# Designing a minibinder against MraZ

The target is the transcriptional regulator MraZ from Pseudomonadota.

Target sequence: MFRGSTQLSLDSKGRLAIPAKYRDELFASCGGNIVVTADPSRCLLIYPQPVWEPIEKKLNSFPSLSPQIRSLQRLIIGNASDVEMDSSGRILISAPLRQFAGLQKEVVLAGQGEKFELWDMAKWDLEIDTATTYKDGDIPPELEGFSL

Starting binder sequence: SELTEEELKKMLQKDFDVVYEAMKKGREEFLAALKKLKAKLEEMKRKNVKMTPKAQEYYDNMFEVVEFLIKMFGPQ

Backbone model:
């Protein structure tokens, strides 16, 4: 199970060095075979291949129910990219996926159970700031009367 | 009278548009729209809305897709 976040840098070719703490688990579970795809929040999702395969199979099994549903399937499956982790523990993030997620040099790899999210660092900082900021009137009613 | 597949598609057209537009805003908005669509489908079942066999098949497939997407993008 993957958890926690790590600030990383993409190299000039768009490669990401997977932190050493995850490399052994990834080699054991998937032989370094990884799928990268798009998320509605404009981050990337990174799956070990065996975790992705049943997801893809299920999505492909659905009939065409509407043009809108077909567009959703295209976002998720159509952006999926197979990559292999190299001997140095790096994976290549394709230029289209880097453009989709707005990735600059500095990125954050966040563990999310059986997968990772990959965020541009500035966008990740914005997500964290939004989640931790309170204003008067933003405090949930069940927390009124408590000091934080 | 029984709801036809075509009538069901028309009833859900705006909901499909809402889900698609919410996806462009982000995962949280997308999940909220999916859950709202699921609630509408559940209400139709609770009201015992009568459907033709083809409409029932469409409904069942849509419900399965919506549940799968909520699971895929929801908390792990």
């Amino acid at each position: 199970m993957f958890r926690g976040s790590t600030q990383l840098s993409l190299d000039s070719k768009g490669r990401l060095a997977i932190p050493a703490k995850y490399r052994d688990e990834l080699f054991a579970s998937c032989g370094g075979n990884i799928v990268v795809t798009a998320d509605p929040s404009r981050c990337l999702l990174i799956y070990p291949q065996p975790v992705w395969e049943p997801i893809e199979k299920k999505l492909n099994s659905f009939p065409s129910l509407s043009p809108q549903i077909r567009s959703l399937q295209r976002l998720i499956i159509g952006n999926a990219s197979d990559v292999e982790m190299d001997s140095s523990g790096r994976i290549l993030i394709s230029a289209p996926l880097r453009q989709f997620a707005g990735l600059q040099k500095e990125v954050v790899l966040a563990g999310q159970g059986e997968k990772f999210e990959l965020w541009d660092m500035a966008k990740w900082d914005l997500e964290i700031d939004t989640a931790t900021t309170y204003k008067d009137g933003d405090i949930p009613p069940e927390l009124e009367g408590f000091s934080l | 009278s029984e709801l036809t597949e075509e009538e069901l598609k028309k009833m859900l057209q705006k909901d499909f548009d809402v889900v698609y537009e919410a996806m462009k805003k982000g995962r949280e908005e997308f999940l909220a729209a999916l859950k709202k669509l699921k609630a509408k489908l559940e209400e139709m079942k609770r009201k015992n809305v009568k459907m033709t066999p083809k409409a029932q098949e469409y409904y069942d497939n849509m419900f399965e897709v919506v549940e799968f997407l909520i699971k895929m993008f929801g908390p792990q």

All structures and binding outcomes here are computed predictions rather than measurements.

## The acidic patch and its hydrophobic neighbours

Q: The first edit is R to S at position 27. This arginine, in binder helix 2, forms salt bridges with target D39 and E117 and a backbone hydrogen bond to target S41. Is the variant predicted to be a poorer binder than the incumbent, the best design so far?

A: Yes, it is predicted to be poorer, so the starting design stays. Serine keeps the backbone bond and adds hydrogen bonds to target D39 and S41. In this setting, they apparently do not make up for the lost salt bridges.

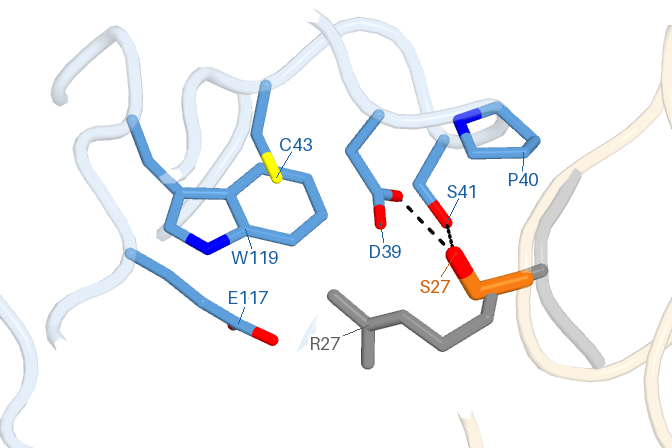
R to S at position 27, with the old side chain gray, the new one orange, and target residues including D39, S41 and E117 blue. Only one of the repeated predictions is pictured each time, with dashes for its possible hydrogen bonds; the text goes by what most predictions agree on, which may be fewer bonds.

Q: A variant combines F to Q at position 16, F to V at position 68 and M to F at position 72. Binder F16, in helix 1, touches target S66 and Q68. In helix 3, binder F68 covers target I55, K58, L59 and F62, while binder M72 meets target I55, L59 and I76. How would predicted binding shift?

A: It would likely weaken, and the edits are dropped. Glutamine hydrogen-bonds to target S66, valine loses target I55, and the new phenylalanine reaches target L45, Y47 and W52. The smaller valine may leave a gap, but no edit can be blamed alone.

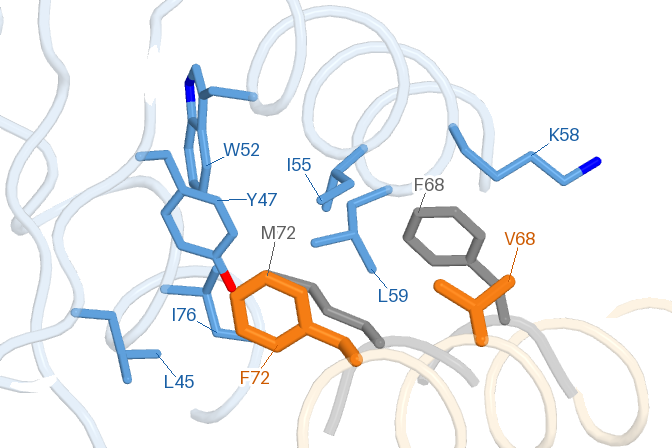
M to F at position 72 and F to V at position 68, near target Y47, W52, I55 and L59.

Q: Next come Y to N at position 20, R to G at position 27 and E to D at position 64. The tyrosine rests on target Q68 and S71, the arginine pairs with target D39 and E117, and the glutamate pairs with target K58 while touching target F62. Would these edits disrupt binding?

A: Yes, predicted binding is severely disrupted, and the incumbent stays. The binder shifts position. Asparagine keeps only target Q68, glycine only the backbone bond to target S41, and aspartate only the salt bridge. Binder D17 also loses its hydrogen bond to target Q68. Shortening a side chain on every helix probably removes too much support.

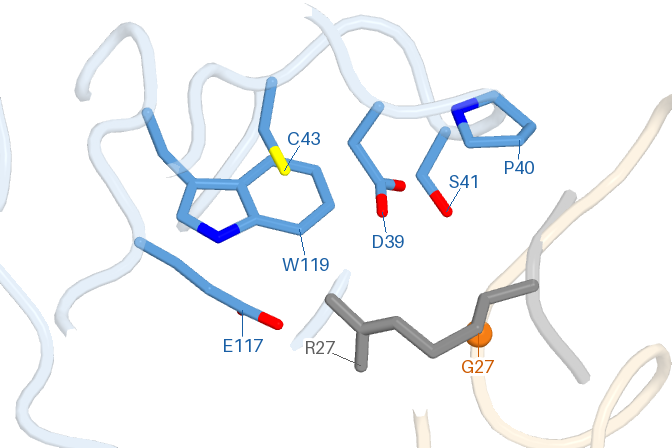
R to G at position 27, near target D39, S41 and E117.

Q: The edit is G to V at position 26, a loop residue that just brushes target P40 and S41. Is this variant a poorer binder than the incumbent?

A: Yes, it is predicted to be far poorer and is discarded. No reliable bound arrangement emerges, so there are no new contacts to read. Glycine may permit a tight turn, or a close approach to the target, that branched valine cannot.

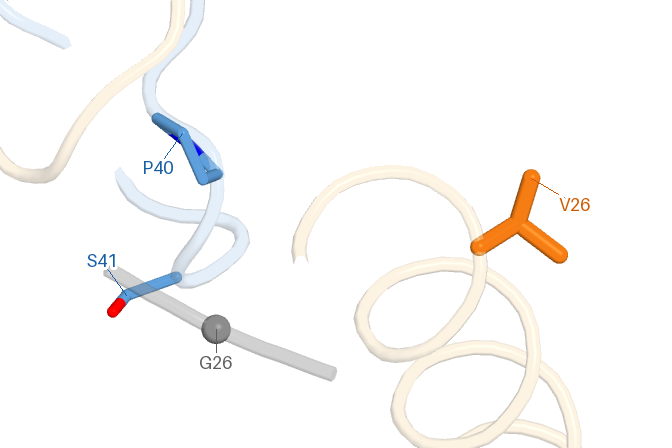
G to V at position 26, laid onto the incumbent's pose beside target P40 and S41.

Q: Binder V65, in helix 3, sits against target F62 and L65. How would binding shift with V to I at position 65?

A: Predicted binding would probably not shift, so valine stays. Isoleucine keeps both contacts and reaches target I69. The site seems to have room for an extra carbon without rewarding it.

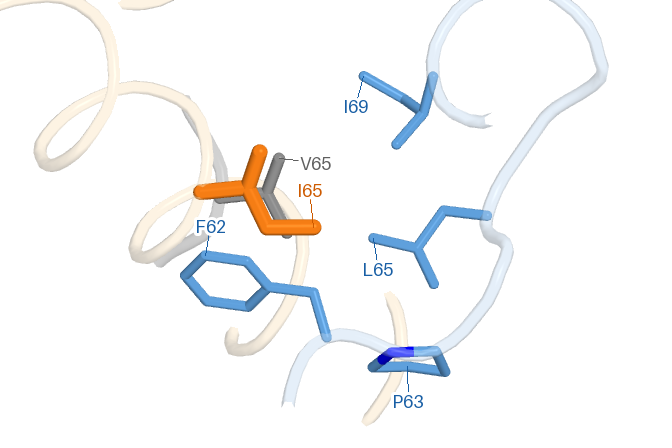
V to I at position 65, near target F62, L65 and I69.

Q: Binder F73, late in helix 3, lies against target P40 and I76. Would F to R at position 73 disrupt binding?

A: Yes, modelled binding suffers greatly, and the edit is rejected. The new arginine gives up both contacts for a salt bridge with target D39, while binder R27 loses its own bridge to that residue. The arginines may compete for one partner, leaving little to offset the lost hydrophobic packing.

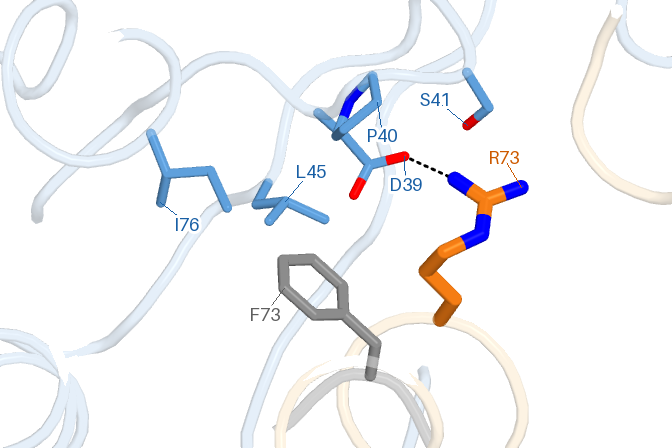
F to R at position 73, near target D39, P40 and I76.

Q: A variant carries F to L at position 16, M to D at position 23 and M to I at position 72. Binder F16 touches target S66 and Q68, binder M23 touches target P40 and L72, and binder M72 touches target I55, L59 and I76. Is it a poorer binder than the incumbent?

A: Yes, it is computed to be poorer and is set aside. Leucine contacts target Q68 and I69, aspartate loses target P40, and isoleucine hardly reaches the target. A charge on a nonpolar surface and a shorter reach at position 72 are both plausible costs, though they cannot be separated here.

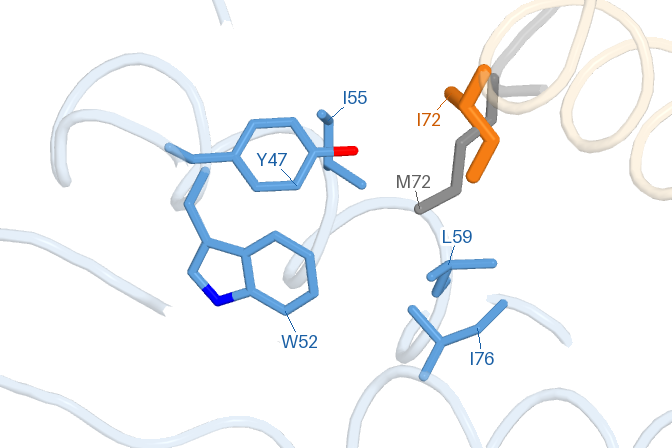
M to I at position 72, near target I55, L59 and I76.

## The target loops around L65 and P40

Q: The edits are F to M at position 30, Y to W at position 58 and V to I at position 65. The phenylalanine meets target P40 and L72, the tyrosine leans on target L65 and hydrogen-bonds to its backbone, and the valine touches target F62 and L65. How would binding shift?

A: It is predicted to strengthen, and this variant becomes the incumbent. Methionine and isoleucine keep their predecessors' partners, while tryptophan only grazes target S64. Elsewhere, binder F16 and L69 gain contact with target I69. The helices may settle more snugly, but the credit belongs to the combination, especially as the isoleucine alone makes no clear difference.

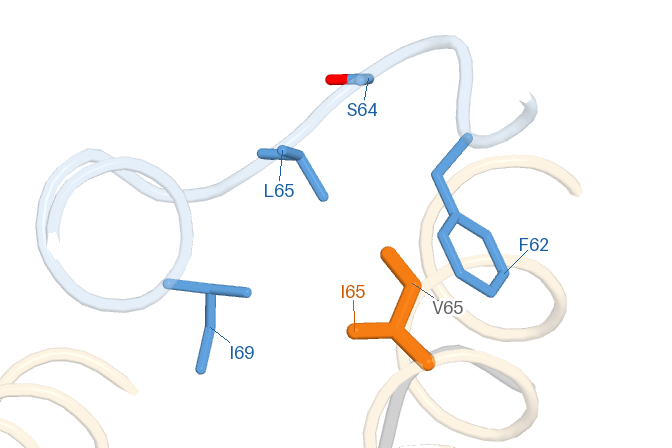
V to I at position 65, near target F62, S64, L65 and I69.

Q: Binder K10, in helix 1, has no lasting contact with the target. Would K to A at position 10 disrupt binding?

A: No, predicted binding looks undisturbed, and the incumbent keeps its lysine. Alanine has no steady partner either, so this position probably lies outside the interface.

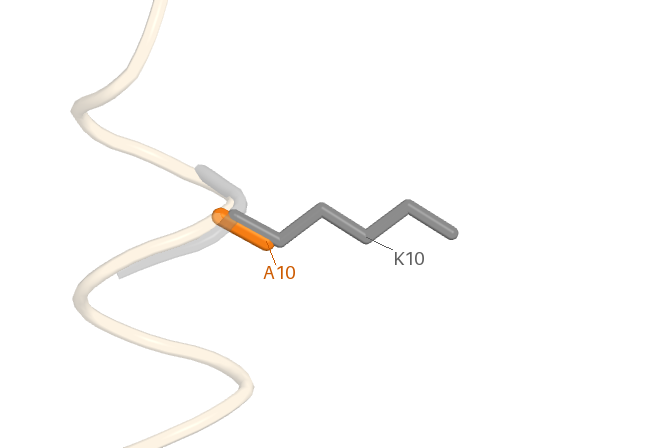
K to A at position 10, with no target residue near enough to draw.

Q: Consider M to E at position 23, R to V at position 27 and F to I at position 68. The methionine touches target P40, S71 and L72, the arginine pairs with target D39 and E117, and the phenylalanine covers target I55, K58, L59 and F62. Is this variant a poorer binder?

A: Yes, it is predicted to be much poorer, and none of the edits is kept. The binder cannot be placed with confidence, so contacts offer no explanation. One possible cost is putting a carboxylate against nonpolar target P40 and L72, though any of the edits could contribute.

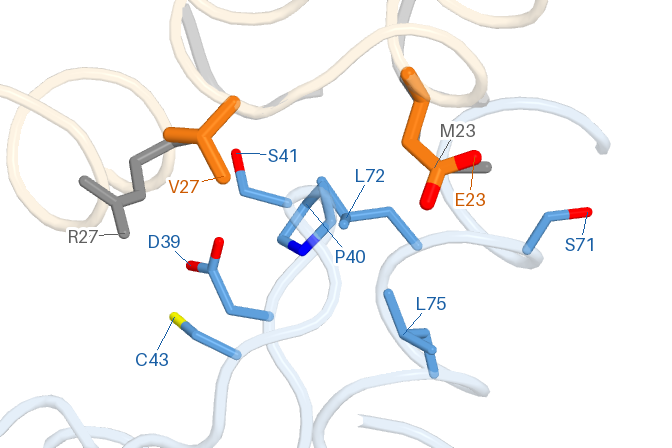
M to E at position 23 and R to V at position 27, laid onto the incumbent's pose near target D39, P40 and L72.

Q: Another variant joins Y to Q at position 20, G to L at position 26 and I to T at position 65. The tyrosine contacts target Q68 and S71, the glycine skims target P40 and S41, and the isoleucine meets target F62 and L65. How would binding shift?

A: It is expected to weaken sharply, so the incumbent stands. Again there is no trustworthy model of the complex. The result echoes valine at position 26 and suggests that the loop needs glycine, although the two polar replacements may add to the damage.

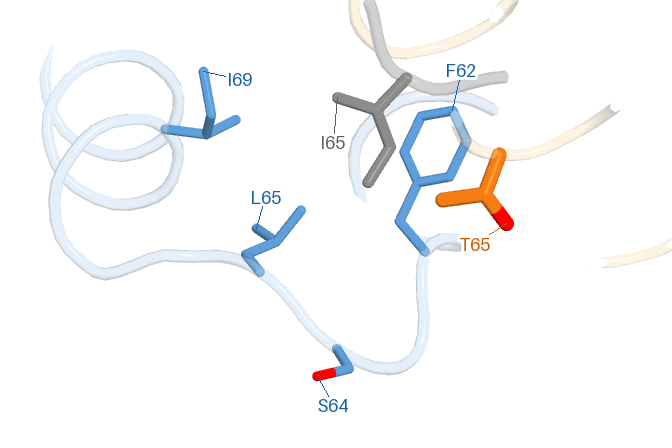
I to T at position 65, laid onto the incumbent's pose near target F62, L65 and I69.

Q: In the incumbent, binder R27 still forms salt bridges with target D39 and E117. Would R to S at position 27 disrupt binding in this background?

A: No, it enhances predicted binding and gives a new incumbent. Serine again hydrogen-bonds to target D39 and S41. Across the interface, binder W58 and N61 now settle against target L65, and the tryptophan bonds to its backbone. The same edit hurts the starting design, so its value depends on the edits at positions 30, 58 and 65. Perhaps the smaller residue allows a seating that suits the tryptophan.

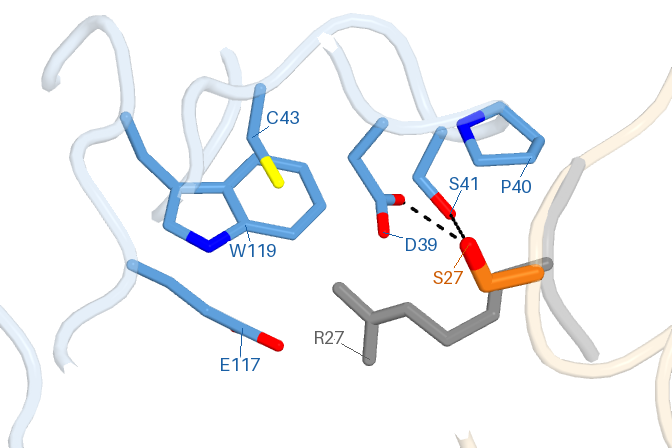
R to S at position 27, near target D39, P40, S41 and E117.

## The target helices and the surrounding rim

Q: Binder F68 now rests on target I55, K58 and L59. Does F to Y at position 68 make a poorer binder?

A: No, it is predicted to be equivalent, and phenylalanine stays. Tyrosine holds target K58 and L59 but loses target I55, while binder M72 regains target L59. The shared aromatic ring probably does most of the work.

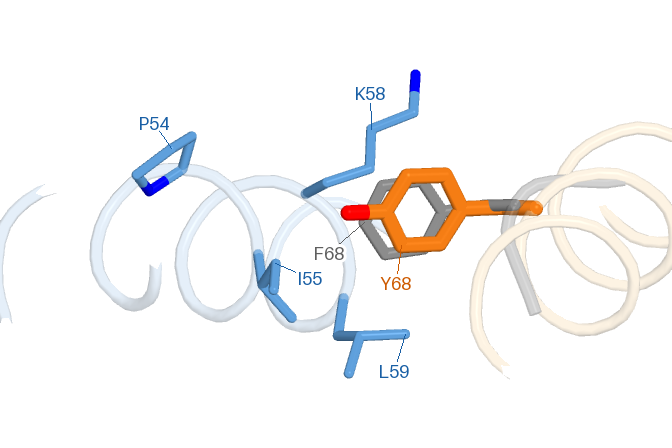
F to Y at position 68, near target I55, K58 and L59.

Q: Binder S27 hydrogen-bonds to target D39 and S41. How would binding shift with S to E at position 27?

A: Modelled binding would probably not shift, and serine is retained. Glutamate touches target D39 and keeps the backbone bond to target S41, but brings its negative charge close to target D39 and E117. The contacts do not explain why this is tolerated. The backbone bond may matter more than charge here.

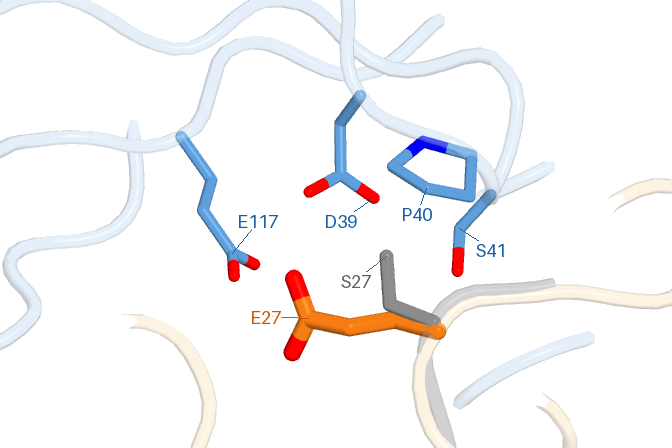
S to E at position 27, near target D39, S41 and E117.

Q: Binder M23, in helix 1, nestles among target P40, S71 and L72. Would M to F at position 23 disrupt binding?

A: Yes, computed binding falls steeply, so methionine stays. The ring touches target P40, L72 and L75, and binder F16 loses target S66. These modest changes do not account for so large a drop. A rigid ring may fit badly where flexible methionine can adapt.

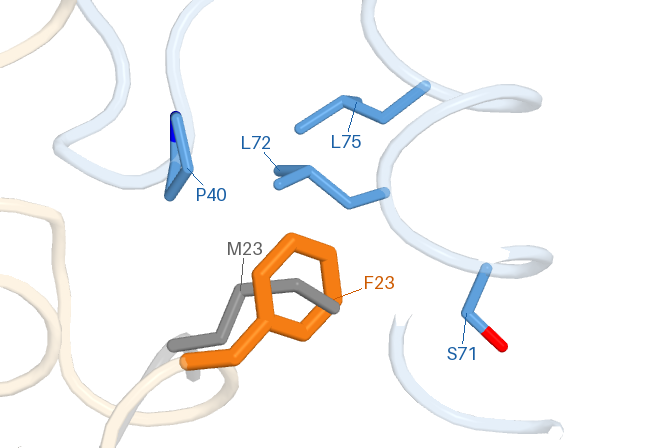
M to F at position 23, near target P40, S71, L72 and L75.

Q: Binder M62, in helix 3, presses against target L65 and I69. Does M to Y at position 62 give a poorer binder than the incumbent?

A: Yes, a far poorer one by prediction, and the edit is dropped. Tyrosine scarcely meets target L65. Binder W58 loses its hydrogen bond to that residue, and binder N61 loses contact with it. The bulky ring probably cannot occupy methionine's space and unsettles its neighbours' hold on the loop.

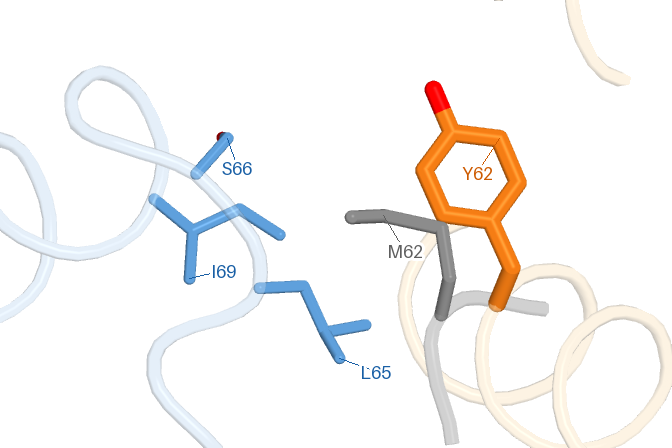
M to Y at position 62, near target L65, S66 and I69.

Q: Binder E28, in helix 2, has no consistent partner on the target. How would binding shift with E to G at position 28?

A: It is expected to stay about the same, leaving the incumbent in place. Glycine only brushes target S41, and binder S27 gains contact with target P40. The glutamate side chain appears to contribute little.

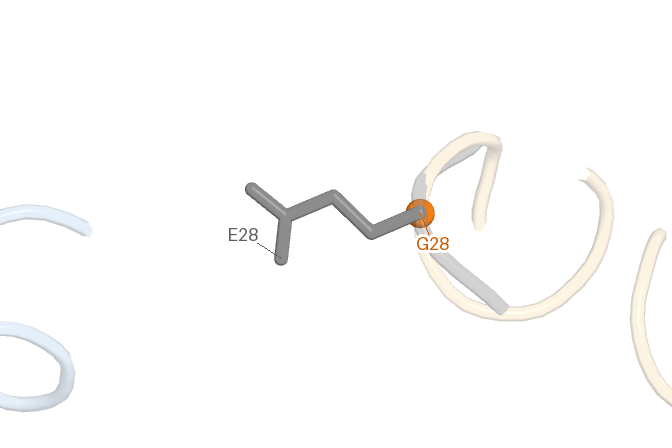
E to G at position 28, with no target residue close enough to show.

Q: Binder F16 lies against target S66 and Q68. Would F to L at position 16, made alone, disrupt binding?

A: No, predicted binding improves, and the variant becomes the incumbent. Leucine keeps target Q68 and exchanges target S66 for I69, plausibly a better match for a nonpolar side chain. This suggests that the earlier variant containing this edit suffers from its changes at positions 23 or 72, although the background also differs.

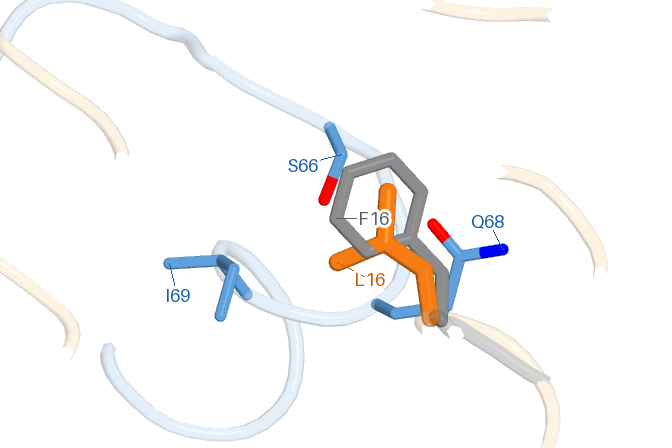
F to L at position 16, near target S66, Q68 and I69.

Q: Binder Y20 rests on target Q68 and S71. Is the variant with Y to E at position 20 a poorer binder?

A: No, it is modelled as equivalent, so tyrosine stays. Glutamate still touches target Q68 and hydrogen-bonds to target S71, which may compensate for losing the ring.

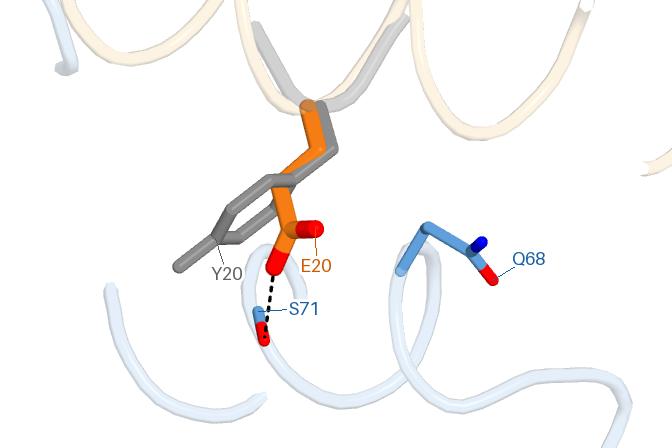
Y to E at position 20, near target Q68 and S71.

## The whole interface

The best design carries F to L at position 16, R to S at position 27, F to M at position 30, Y to W at position 58 and V to I at position 65. It is predicted to bind far better than the start, and its interface is modelled with confidence.

Final binder sequence: SELTEEELKKMLQKDLDVVYEAMKKGSEEMLAALKKLKAKLEEMKRKNVKMTPKAQEWYDNMFEIVEFLIKMFGPQ

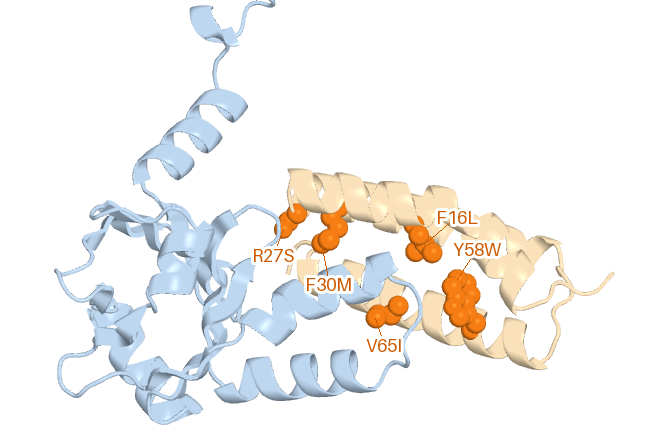
The final complex, with the target pale blue, the binder pale orange and side chains that differ from the start as orange spheres.

The predictions favor a hydrophobic face with carefully sized side chains. Binder M23, M30, L69 and F73 cover the patch formed by target P40, L72 and I76. Binder L16, W58, M62 and I65 cover target F62, L65 and I69, while binder F68 and M72 meet the target helix around I55. Leucine is preferred to phenylalanine at position 16, flexible methionine suits positions 23 and 62, and either phenylalanine or tyrosine serves at position 68. The edits at positions 30, 58 and 65 are supported only as a set.

Polar contacts border this face, with binder D17 bonding to target Q68 and binder E64 pairing with target K58. Serine is favored over arginine at position 27 only once that set of edits is present, and glutamate is tolerated at positions 20 and 27.

The predictions argue against replacing binder G26, putting aromatic rings at positions 23 or 62, or trading the packing of binder F73 for a salt bridge. Less certainly, because the evidence comes from combined edits, they also disfavor acidic residues at position 23 and smaller, branched side chains at positions 68 and 72.